# Nanobody mutations against a bacterial transcriptional regulator

The target was a bacterial transcriptional regulator, with this sequence: MNGPTPRNTAAPASREDWHPADIVAALRKAGWSLRRLSVHNNQYPNSFAKALARPWPKAERLIAEAIGIPPEEIWPTRHAKRLERIARRDQRAAEGRASRPRRRSANPSPTA

The starting binder was a 115-residue nanobody: QVQLVESGGALVQPGGSLRLSCAASGFTDPPKATRWYRQAPGKEREWVAGMGLPPDATSYEDSVKGRFTISRDDARNTVYLQMNSLKPEDTAVYYCNVRSDGDYWGQGTQVTVSS

Co-folded model of the target and the binder:
């Protein structure tokens, strides 16, 4: 009946970000290094190594692109936290609009 | 303007093969990393395979390793997904994706694996 087991069989609530060593290894297997990728993108050679320690969306996308794996597969926790922050910001904006007088809108927001 | 068009989806018996195509147009710069995703009914879209930047490393989700192969034809600006030994759980809409200065998706192509 069911297809392949979803991510929730081993870690039902969450997935962990890849260990930095695994990211470095994947880059090297792809023919890259963090230093070479940094320079390729007009950064100092040690710049993208910082993305291993701290969130940096642009560097994450570029590292993931070099490997050919989506950044949300490499950093699922960073991705989930970003989605949560966006959702909270959108909810607060919607609540702010609802709490003050406003004209009826003929053009509701597009659905996702 | 950038467009991605998937094709090649079909109904096929278990054990069969299909080759999907992702034709890209509107890109003016060097080859972009290209990824394949799939979405089965009632499930989240999941990453399947990817081709990175030159020298074109390939990566695969565990359940398709050894069965699927991603490749590129630069002359046609087309990325392929060769799918062998297809199983019913491979049934899904398959999408190609390029993430660059924007996040570009095709319309998808239906693959159905049924006896």
């Amino acid at each position: 009946m069911n297809g392949p087991t979803p991510r929730n069989t081993a870690a039902p609530a969450s997935r962990e970000d890849w260990h930095p060593a695994d990211i470095v290894a994947a880059l090297r297997k792809a023919g890259w290094s963090l230093r070479r990728l940094s320079v390729h993108n007009n950064q100092y050679p040690n710049s993208f190594a910082k993305a291993l320690a701290r969130p940096w969306p642009k560097a994450e996308r570029l590292i993931a692109e070099a490997i050919g794996i989506p950044p949300e597969e490499i950093w699922p926790t960073r991705h989930a936290k970003r989605l949560e922050r966006i959702a909270r910001r959108d909810q607060r904006a919607a609540e702010g609009r609802a709490s003050r007088p406003r004209r009826r809108s003929a053009n509701p927001s597009p659905t996702a | 303007q950038v467009q991605l068009v998937e094709s090649g989806g079909a109904l096929v018996q278990p054990g069969g093969s299909l080759r999907l195509s992702c034709a890209a147009s509107g890109f003016t710069d060097p080859p972009k990393a290209t990824r394949w995703y799939r979405q089965a009914p009632g499930k989240e879209r999941e990453w399947v395979a990817g081709m990175g930047l030159p020298p074109d490393a390939t990566s695969y989700e565990d359940s398709v390793k050894g069965r699927f192969t991603i490749s590129r034809d630069d002359a046609r600006n087309t990325v392929y997904l060769q799918m062998n030994s297809l199983k019913p759980e491979d049934t899904a809409v398959y999408y190609c994706n390029v993430r660059s200065d924007g996040d570009y998706w095709g319309q998808g192509t239906q693959v159905t694996v049924s006896s």

Residues are numbered sequentially along each chain, without an antibody numbering scheme. All structures and outcomes here were computed, by predicting each complex and comparing how its interface scored, and none was measured.

The site centered on the target's Glu65 to Glu73, where a helix ends, turns through Gly68, Ile69 and Pro70, and enters another helix. Ala30, Gly31 and Trp32 formed an adjoining patch. The nanobody's CDR2 lay across that patch and the helix end, while its framework residues Tyr37 and Trp47 covered Pro70. Its Tyr37 also hydrogen-bonded to the target's Glu72, which made a salt bridge with Arg99 of CDR3.

Each variant was made from, and compared with, the best design so far, called the working design.

## 1. G50L

The nanobody's Gly50, in CDR2, only grazed the target's Gly68. With leucine in its place, predicted binding was greatly reduced and the model found no reliable pose. Glycine probably lets this strand lie close to the target's turn, leaving little room for a branched side chain.

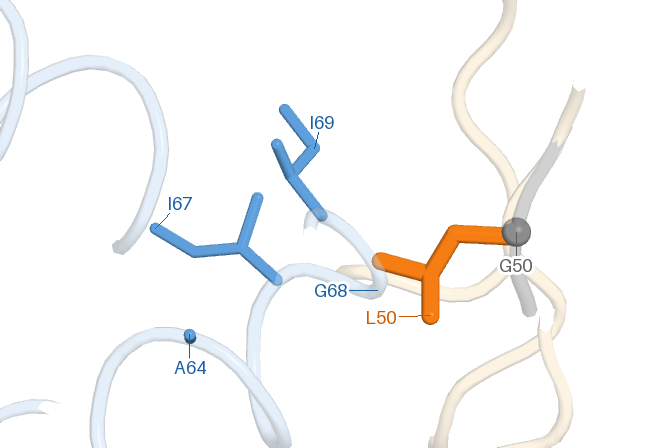
G50L overlaid on the starting pose near Ala64, Ile67, Gly68 and Ile69, with the old side chain in gray, the new one in orange and target residues in blue. Dashes in these pictures mark polar contacts in a single prediction; only those that persist from model to model count as bonds in the text.

## 2. S100L

Ser100, in the binder's CDR3, had no consistent contact with the target. The leucine variant ranked far lower and could not be placed with confidence. No lost contact accounts for this result.

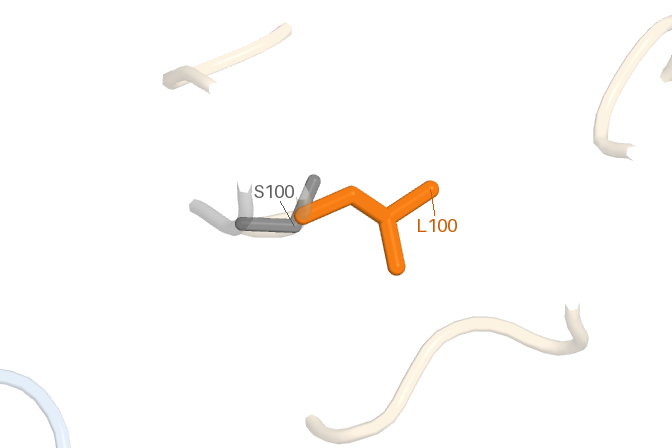
S100L overlaid on the starting pose, with no target residue near enough to draw.

## 3. G52P/L53K

In CDR2, Gly52 skimmed the target's Glu65 through Gly68. Its neighbor Leu53 rested against Trp32, Glu65 and Ala66 and shared a main-chain hydrogen bond with Glu65. The pair of mutations was computed to be highly unfavorable, and no dependable complex emerged. Proline restricts the backbone and lysine brings charge to a largely nonpolar contact, so either could have been responsible.

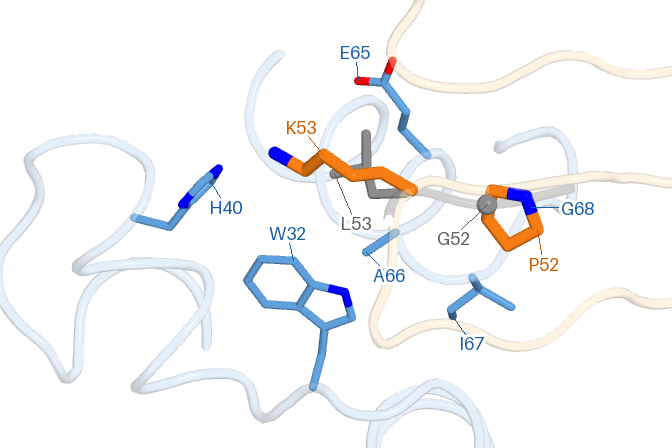
G52P/L53K overlaid on the starting pose, with the target's Trp32, His40 and Glu65 to Gly68.

## 4. P55G/R99Y

The binder's Pro55 lay against the target's Gly31, and Arg99 made the salt bridge to Glu72. By the model, this variant was far less likely to bind, and its position was uncertain. Tyrosine cannot supply the positive charge, and glycine may have loosened CDR2, but the two effects could not be separated.

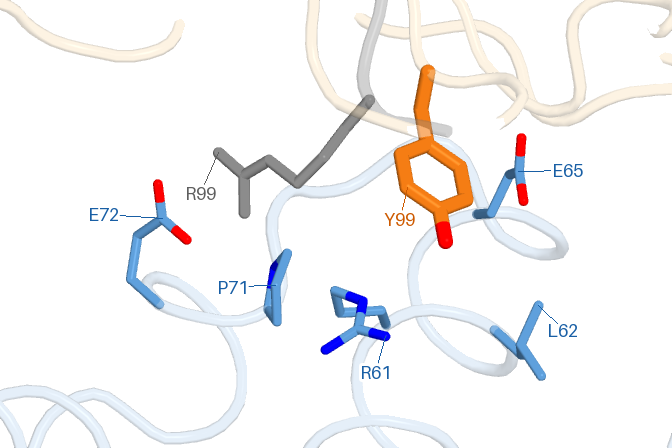
R99Y overlaid on the starting pose, with the target's Arg61, Leu62, Glu65, Pro71 and Glu72.

## 5. P54S

Pro54 of CDR2 used its backbone to hydrogen-bond to the target's Trp32. Serine was much inferior by the score and gave no convincing pose. It has the same backbone carbonyl, so the contacts offer no direct explanation, though the loop's preferred shape may have shifted.

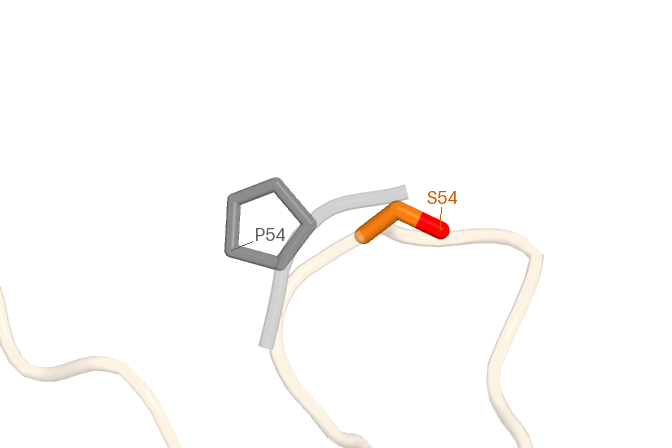
P54S overlaid on the starting pose, where no target residue is within drawing range.

## 6. G52R/L53V

These mutations replaced the binder's Gly52, which brushed the target's helix end, and Leu53, which sat on Trp32, Glu65 and Ala66. Predicted binding fell sharply, with no well-defined docking. Arginine may be too large for so close an approach, and the shorter valine may not reach Trp32. Neither was tested alone.

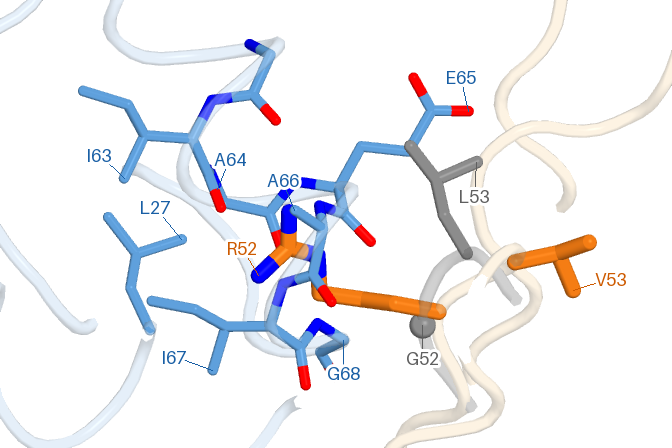
G52R/L53V overlaid on the starting pose, with target residues including Leu27 and Ala64 to Gly68.

## 7. R35W

Arg35, in the binder's CDR1, touched only Pro70 of the target. Tryptophan was computed to be strongly favorable, and this variant became the working design.

The indole spread over the target's Ala64, Glu65, Gly68, Ile69 and Pro70. Gly68 has no side chain and leaves the turn's backbone exposed beside the proline ring. A broad, flat aromatic group probably covers such a surface better than a flexible, charged arginine.

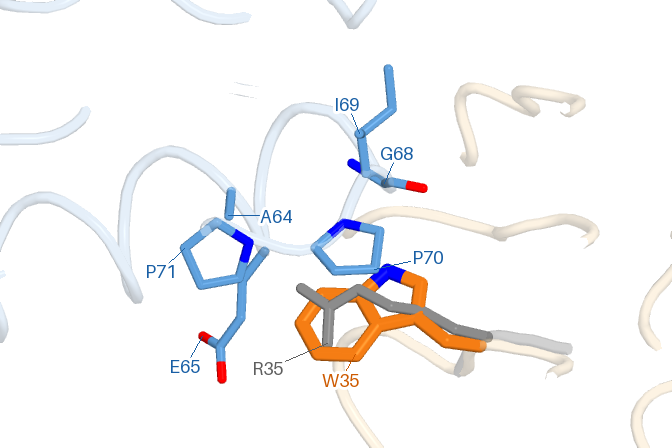
R35W beside the target's Ala64, Glu65 and Gly68 to Pro71.

## 8. W35V/M51Y

The binder's Trp35 now covered the turn from Ala64 to Pro70, while Met51 in CDR2 made only glancing contact with Gly68. This variant ranked far below the working design, and the model could not settle on a pose. Valine would give up most of the ring's coverage, although the bulky tyrosine may also have disturbed CDR2.

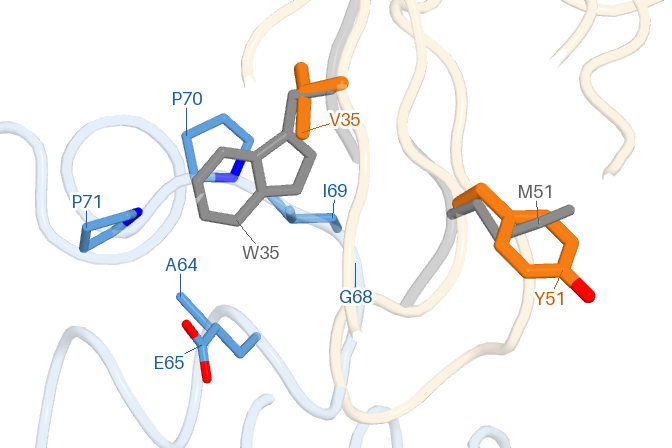
W35V/M51Y overlaid on the working design's pose, with the target's Ala64, Glu65 and Gly68 to Pro71.

## 9. S59N/S100P

In the working design, Ser59 of CDR2 leaned on the target's Ile69, and Ser100 just reached Glu65. Predicted binding was essentially unchanged, so neither mutation was kept.

Asn59 held the Ile69 contact and added a hydrogen bond to the backbone of Ile67, while Pro100 only brushed Arg61 and Glu65. Either the new bond was worth little, or the proline offset it.

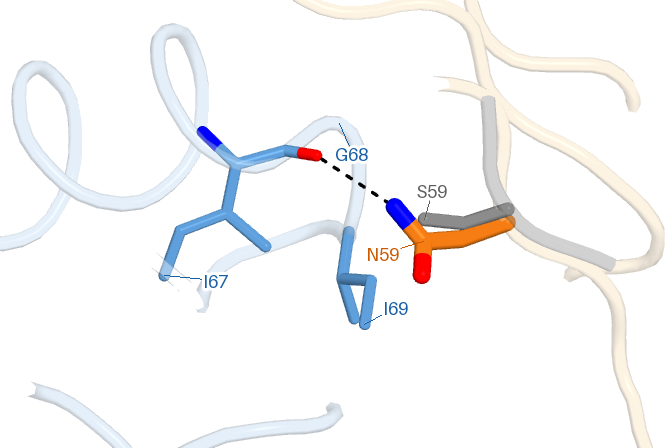
S59N next to the target's Ile67, Gly68 and Ile69.

## 10. S59F/S100G

The same binder serines were mutated, Ser59 against Ile69 and Ser100 at the edge of Glu65. The result was far inferior by the score.

Phe59 touched the target's Ala26, Ile67 and Ile69, and the backbone of Gly100 hydrogen-bonded to Arg61, so a wider set of contacts did not mean a better prediction. Phenylalanine cannot hydrogen-bond to the turn through its side chain, and glycine may have made CDR3 too flexible. The contacts do not settle the cause.

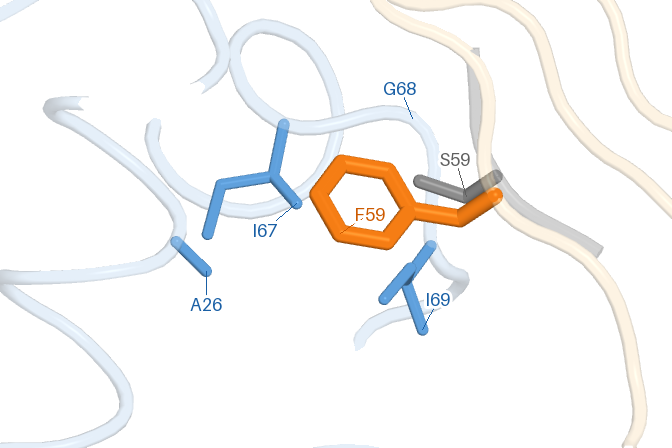
S59F among the target's Ala26, Ile67, Gly68 and Ile69.

## 11. G52A/A57W

The binder's Gly52 lay lightly along Glu65 to Gly68, and Ala57 sat against the target's Ala30. Enlarging both made the nanobody much less likely to bind, by the model.

Trp57 reached Lys29 as well as Ala30, Ala52 still made only faint contact, and Ser59 gained a hydrogen bond to the Ile67 backbone. The binder's Leu53, however, lost its packing against Trp32 and Ala66 and its main-chain bond to Glu65. Added bulk at one or both positions apparently pushed CDR2 out of its seat.

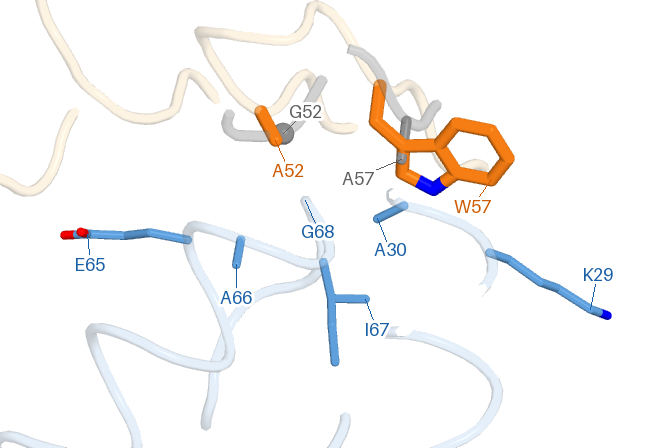
G52A/A57W with the target's Lys29, Ala30 and Glu65 to Gly68.

## 12. P54R/S59N

The binder's Pro54 had a backbone hydrogen bond to the target's Trp32, and Ser59 rested on Ile69. Predicted binding was improved, and both mutations joined Trp35 in the working design.

Arg54 hydrogen-bonded to the backbone of Ala30, and Asn59 to that of Ile67 while staying on Ile69. The binder's Pro55 lost a contact with Ala30. Both new side chains are hydrogen-bond donors, suited to the free carbonyls at helix ends. Asn59 had brought no net gain alongside Pro100, which hints at a role for Arg54, but neither was isolated. Proline was evidently not required at position 54.

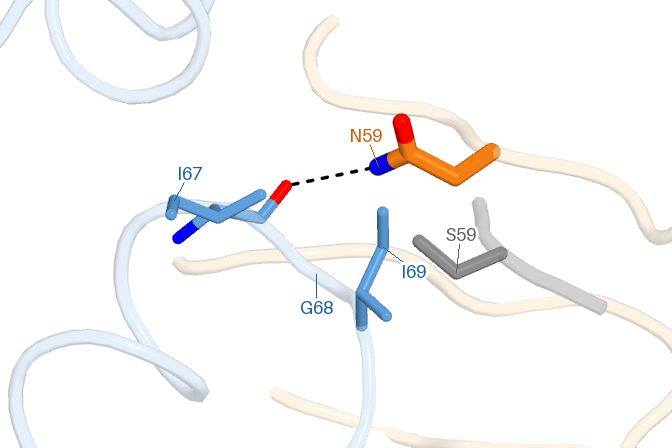
S59N beside the target's Ile67, Gly68 and Ile69.

## 13. W35R

The binder's Trp35 covered Ala64, Glu65, Gly68, Ile69 and Pro70, and in this design also hydrogen-bonded to the Gly68 backbone. The return to arginine ranked far lower.

Arg35 once again touched only Pro70. As a single mutation, this showed that the preference for tryptophan over arginine persisted with the altered CDR2, probably because of the ring's fit on the turn.

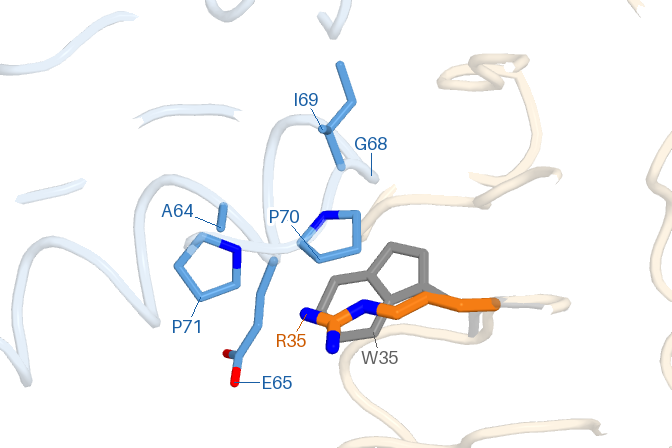
W35R with the target's Ala64, Glu65 and Gly68 to Pro71.

## 14. W35Y/S100L

Trp35 lay over the target's turn and bonded to Gly68, while the backbone of the binder's Ser100 now hydrogen-bonded to Arg61. This variant was superior by the score and became the working design, retaining Arg54 and Asn59.

Tyr35 covered Gly68, Ile69 and Pro70, without the contacts to Ala64 and Glu65 or the bond to Gly68. Leu100 kept the backbone bond to Arg61. The contacts do not explain the gain, and neither mutation can take sole credit, but a smaller ring on the center of the turn appeared sufficient. S100L had been very unfavorable in the starting design, so its effect may depend on the surrounding residues.

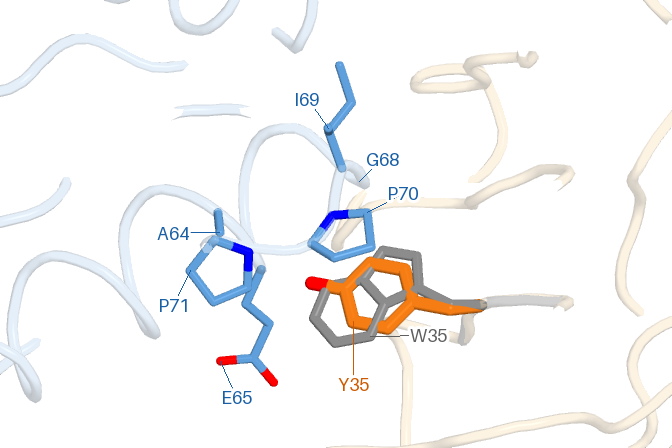
W35Y beside the target's Ala64, Glu65 and Gly68 to Pro71.

## 15. Y35F/G50Q

The binder's Tyr35 sat on Gly68, Ile69 and Pro70, and Gly50 just met Gly68. Together the mutations were computed to be very unfavorable, leaving no trustworthy pose. Crowding at position 50 is the likelier cause, given the result with leucine there, although loss of the tyrosine hydroxyl could have contributed.

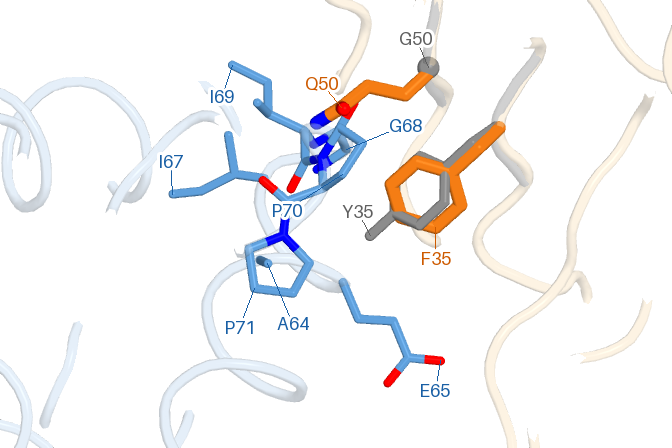
Y35F/G50Q overlaid on the working design's pose, with the target's Ala64, Glu65 and Ile67 to Pro71.

## 16. N59Y

Asn59 of the binder now hydrogen-bonded to the backbones of both Ile67 and Gly68 and lay against Ile69. With tyrosine, predicted binding was reduced.

Tyr59 packed against Ile67 and Ile69 but made neither hydrogen bond, and the binder's Trp47 lost contact with Ile69. New bonds from Tyr35 to the Ile69 backbone and from Arg54 to the Ala30 backbone did not compensate. In line with the Phe59 variant, a compact polar side chain seems to fit here better than a ring.

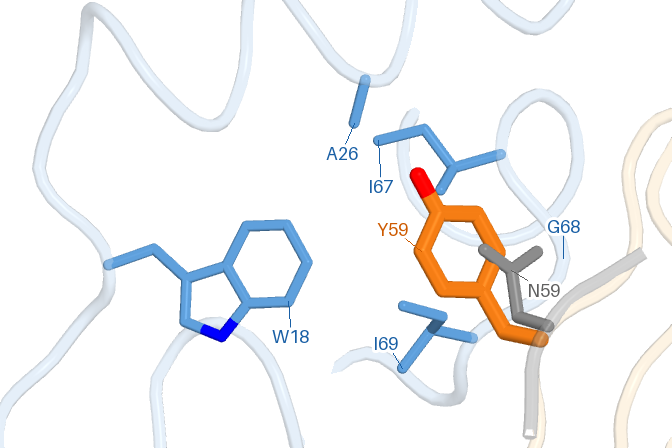
N59Y with the target's Trp18, Ala26 and Ile67 to Ile69.

## 17. Y35R/R99Y

Tyr35 covered the target's Gly68 to Pro70, while the binder's Arg99 lay along Arg61 and paired with Glu72. Swapping the two residue types left the variant far less likely to bind, by the model, with no secure pose. The overall composition was the same, but the swap took both the ring from the turn and the charge from beside Glu72, and either loss could have been costly.

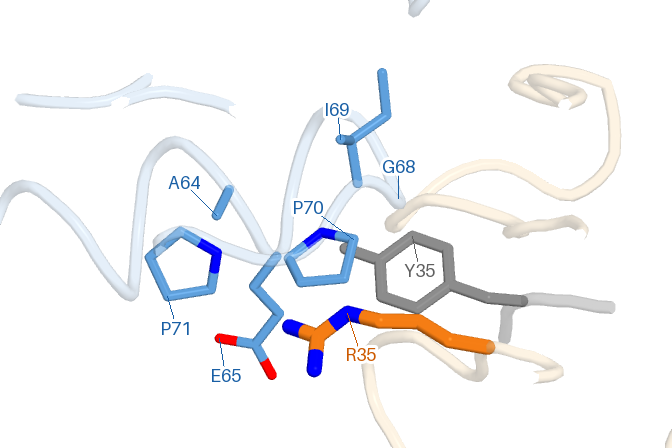
Y35R with the target's Ala64, Glu65 and Gly68 to Pro71.

## 18. R99L

Only the binder's Arg99 was mutated, the residue that packed against Arg61 and formed the salt bridge to Glu72. Leucine ranked far lower and yielded no reliable complex. It offers nonpolar bulk without arginine's reach or charge, so loss of the salt bridge is the probable reason. That would also fit both Tyr99 variants.

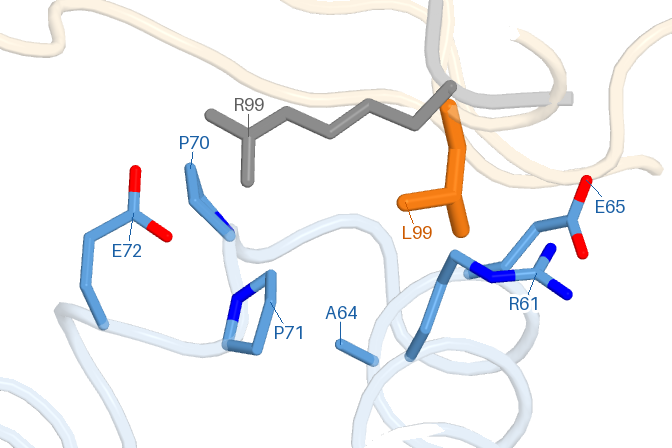
R99L overlaid on the working design's pose, with the target's Arg61, Ala64, Glu65 and Pro70 to Glu72.

## The final design

The best design was variant 14, which differed from the start by R35Y/P54R/S59N/S100L. Its predicted binding was greatly improved over the starting nanobody, and the interface was modelled with confidence.

Its sequence was: QVQLVESGGALVQPGGSLRLSCAASGFTDPPKATYWYRQAPGKEREWVAGMGLRPDATNYEDSVKGRFTISRDDARNTVYLQMNSLKPEDTAVYYCNVRLDGDYWGQGTQVTVSS

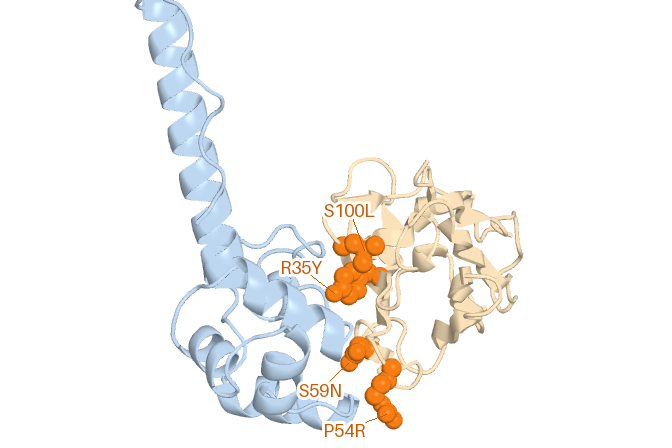
The whole final complex, with the target in pale blue, the binder in pale orange and the side chains that differ from the start as orange spheres.

## What this target wants from a binder

The predictions favored an aromatic residue at binder position 35, lying over the target's Gly68, Ile69 and Pro70. Tryptophan was far superior to arginine in direct comparisons, and tyrosine served in the best design. The binder's Tyr37 and Trp47 completed the cover of Pro70, though neither was varied.

They also favored arginine at position 99, opposite the target's Glu72, and a compact hydrogen-bonding residue at 59, where asparagine met the backbone of Ile67 and Gly68. Leu53 anchored CDR2 on the target's Trp32, Glu65 and Ala66, although it was only ever mutated together with Gly52. Arg54 and Leu100 belonged to favorable pairs, but their individual value remained uncertain, and neither side chain had a defined contact in the final model.

By these predictions, a design should avoid uncharged residues at 99, aromatic rings at 59 and added bulk where CDR2 runs close to the target. Every variant that enlarged Gly50, Gly52 or Ala57 ranked far lower, with the clearest evidence for keeping glycine at position 50.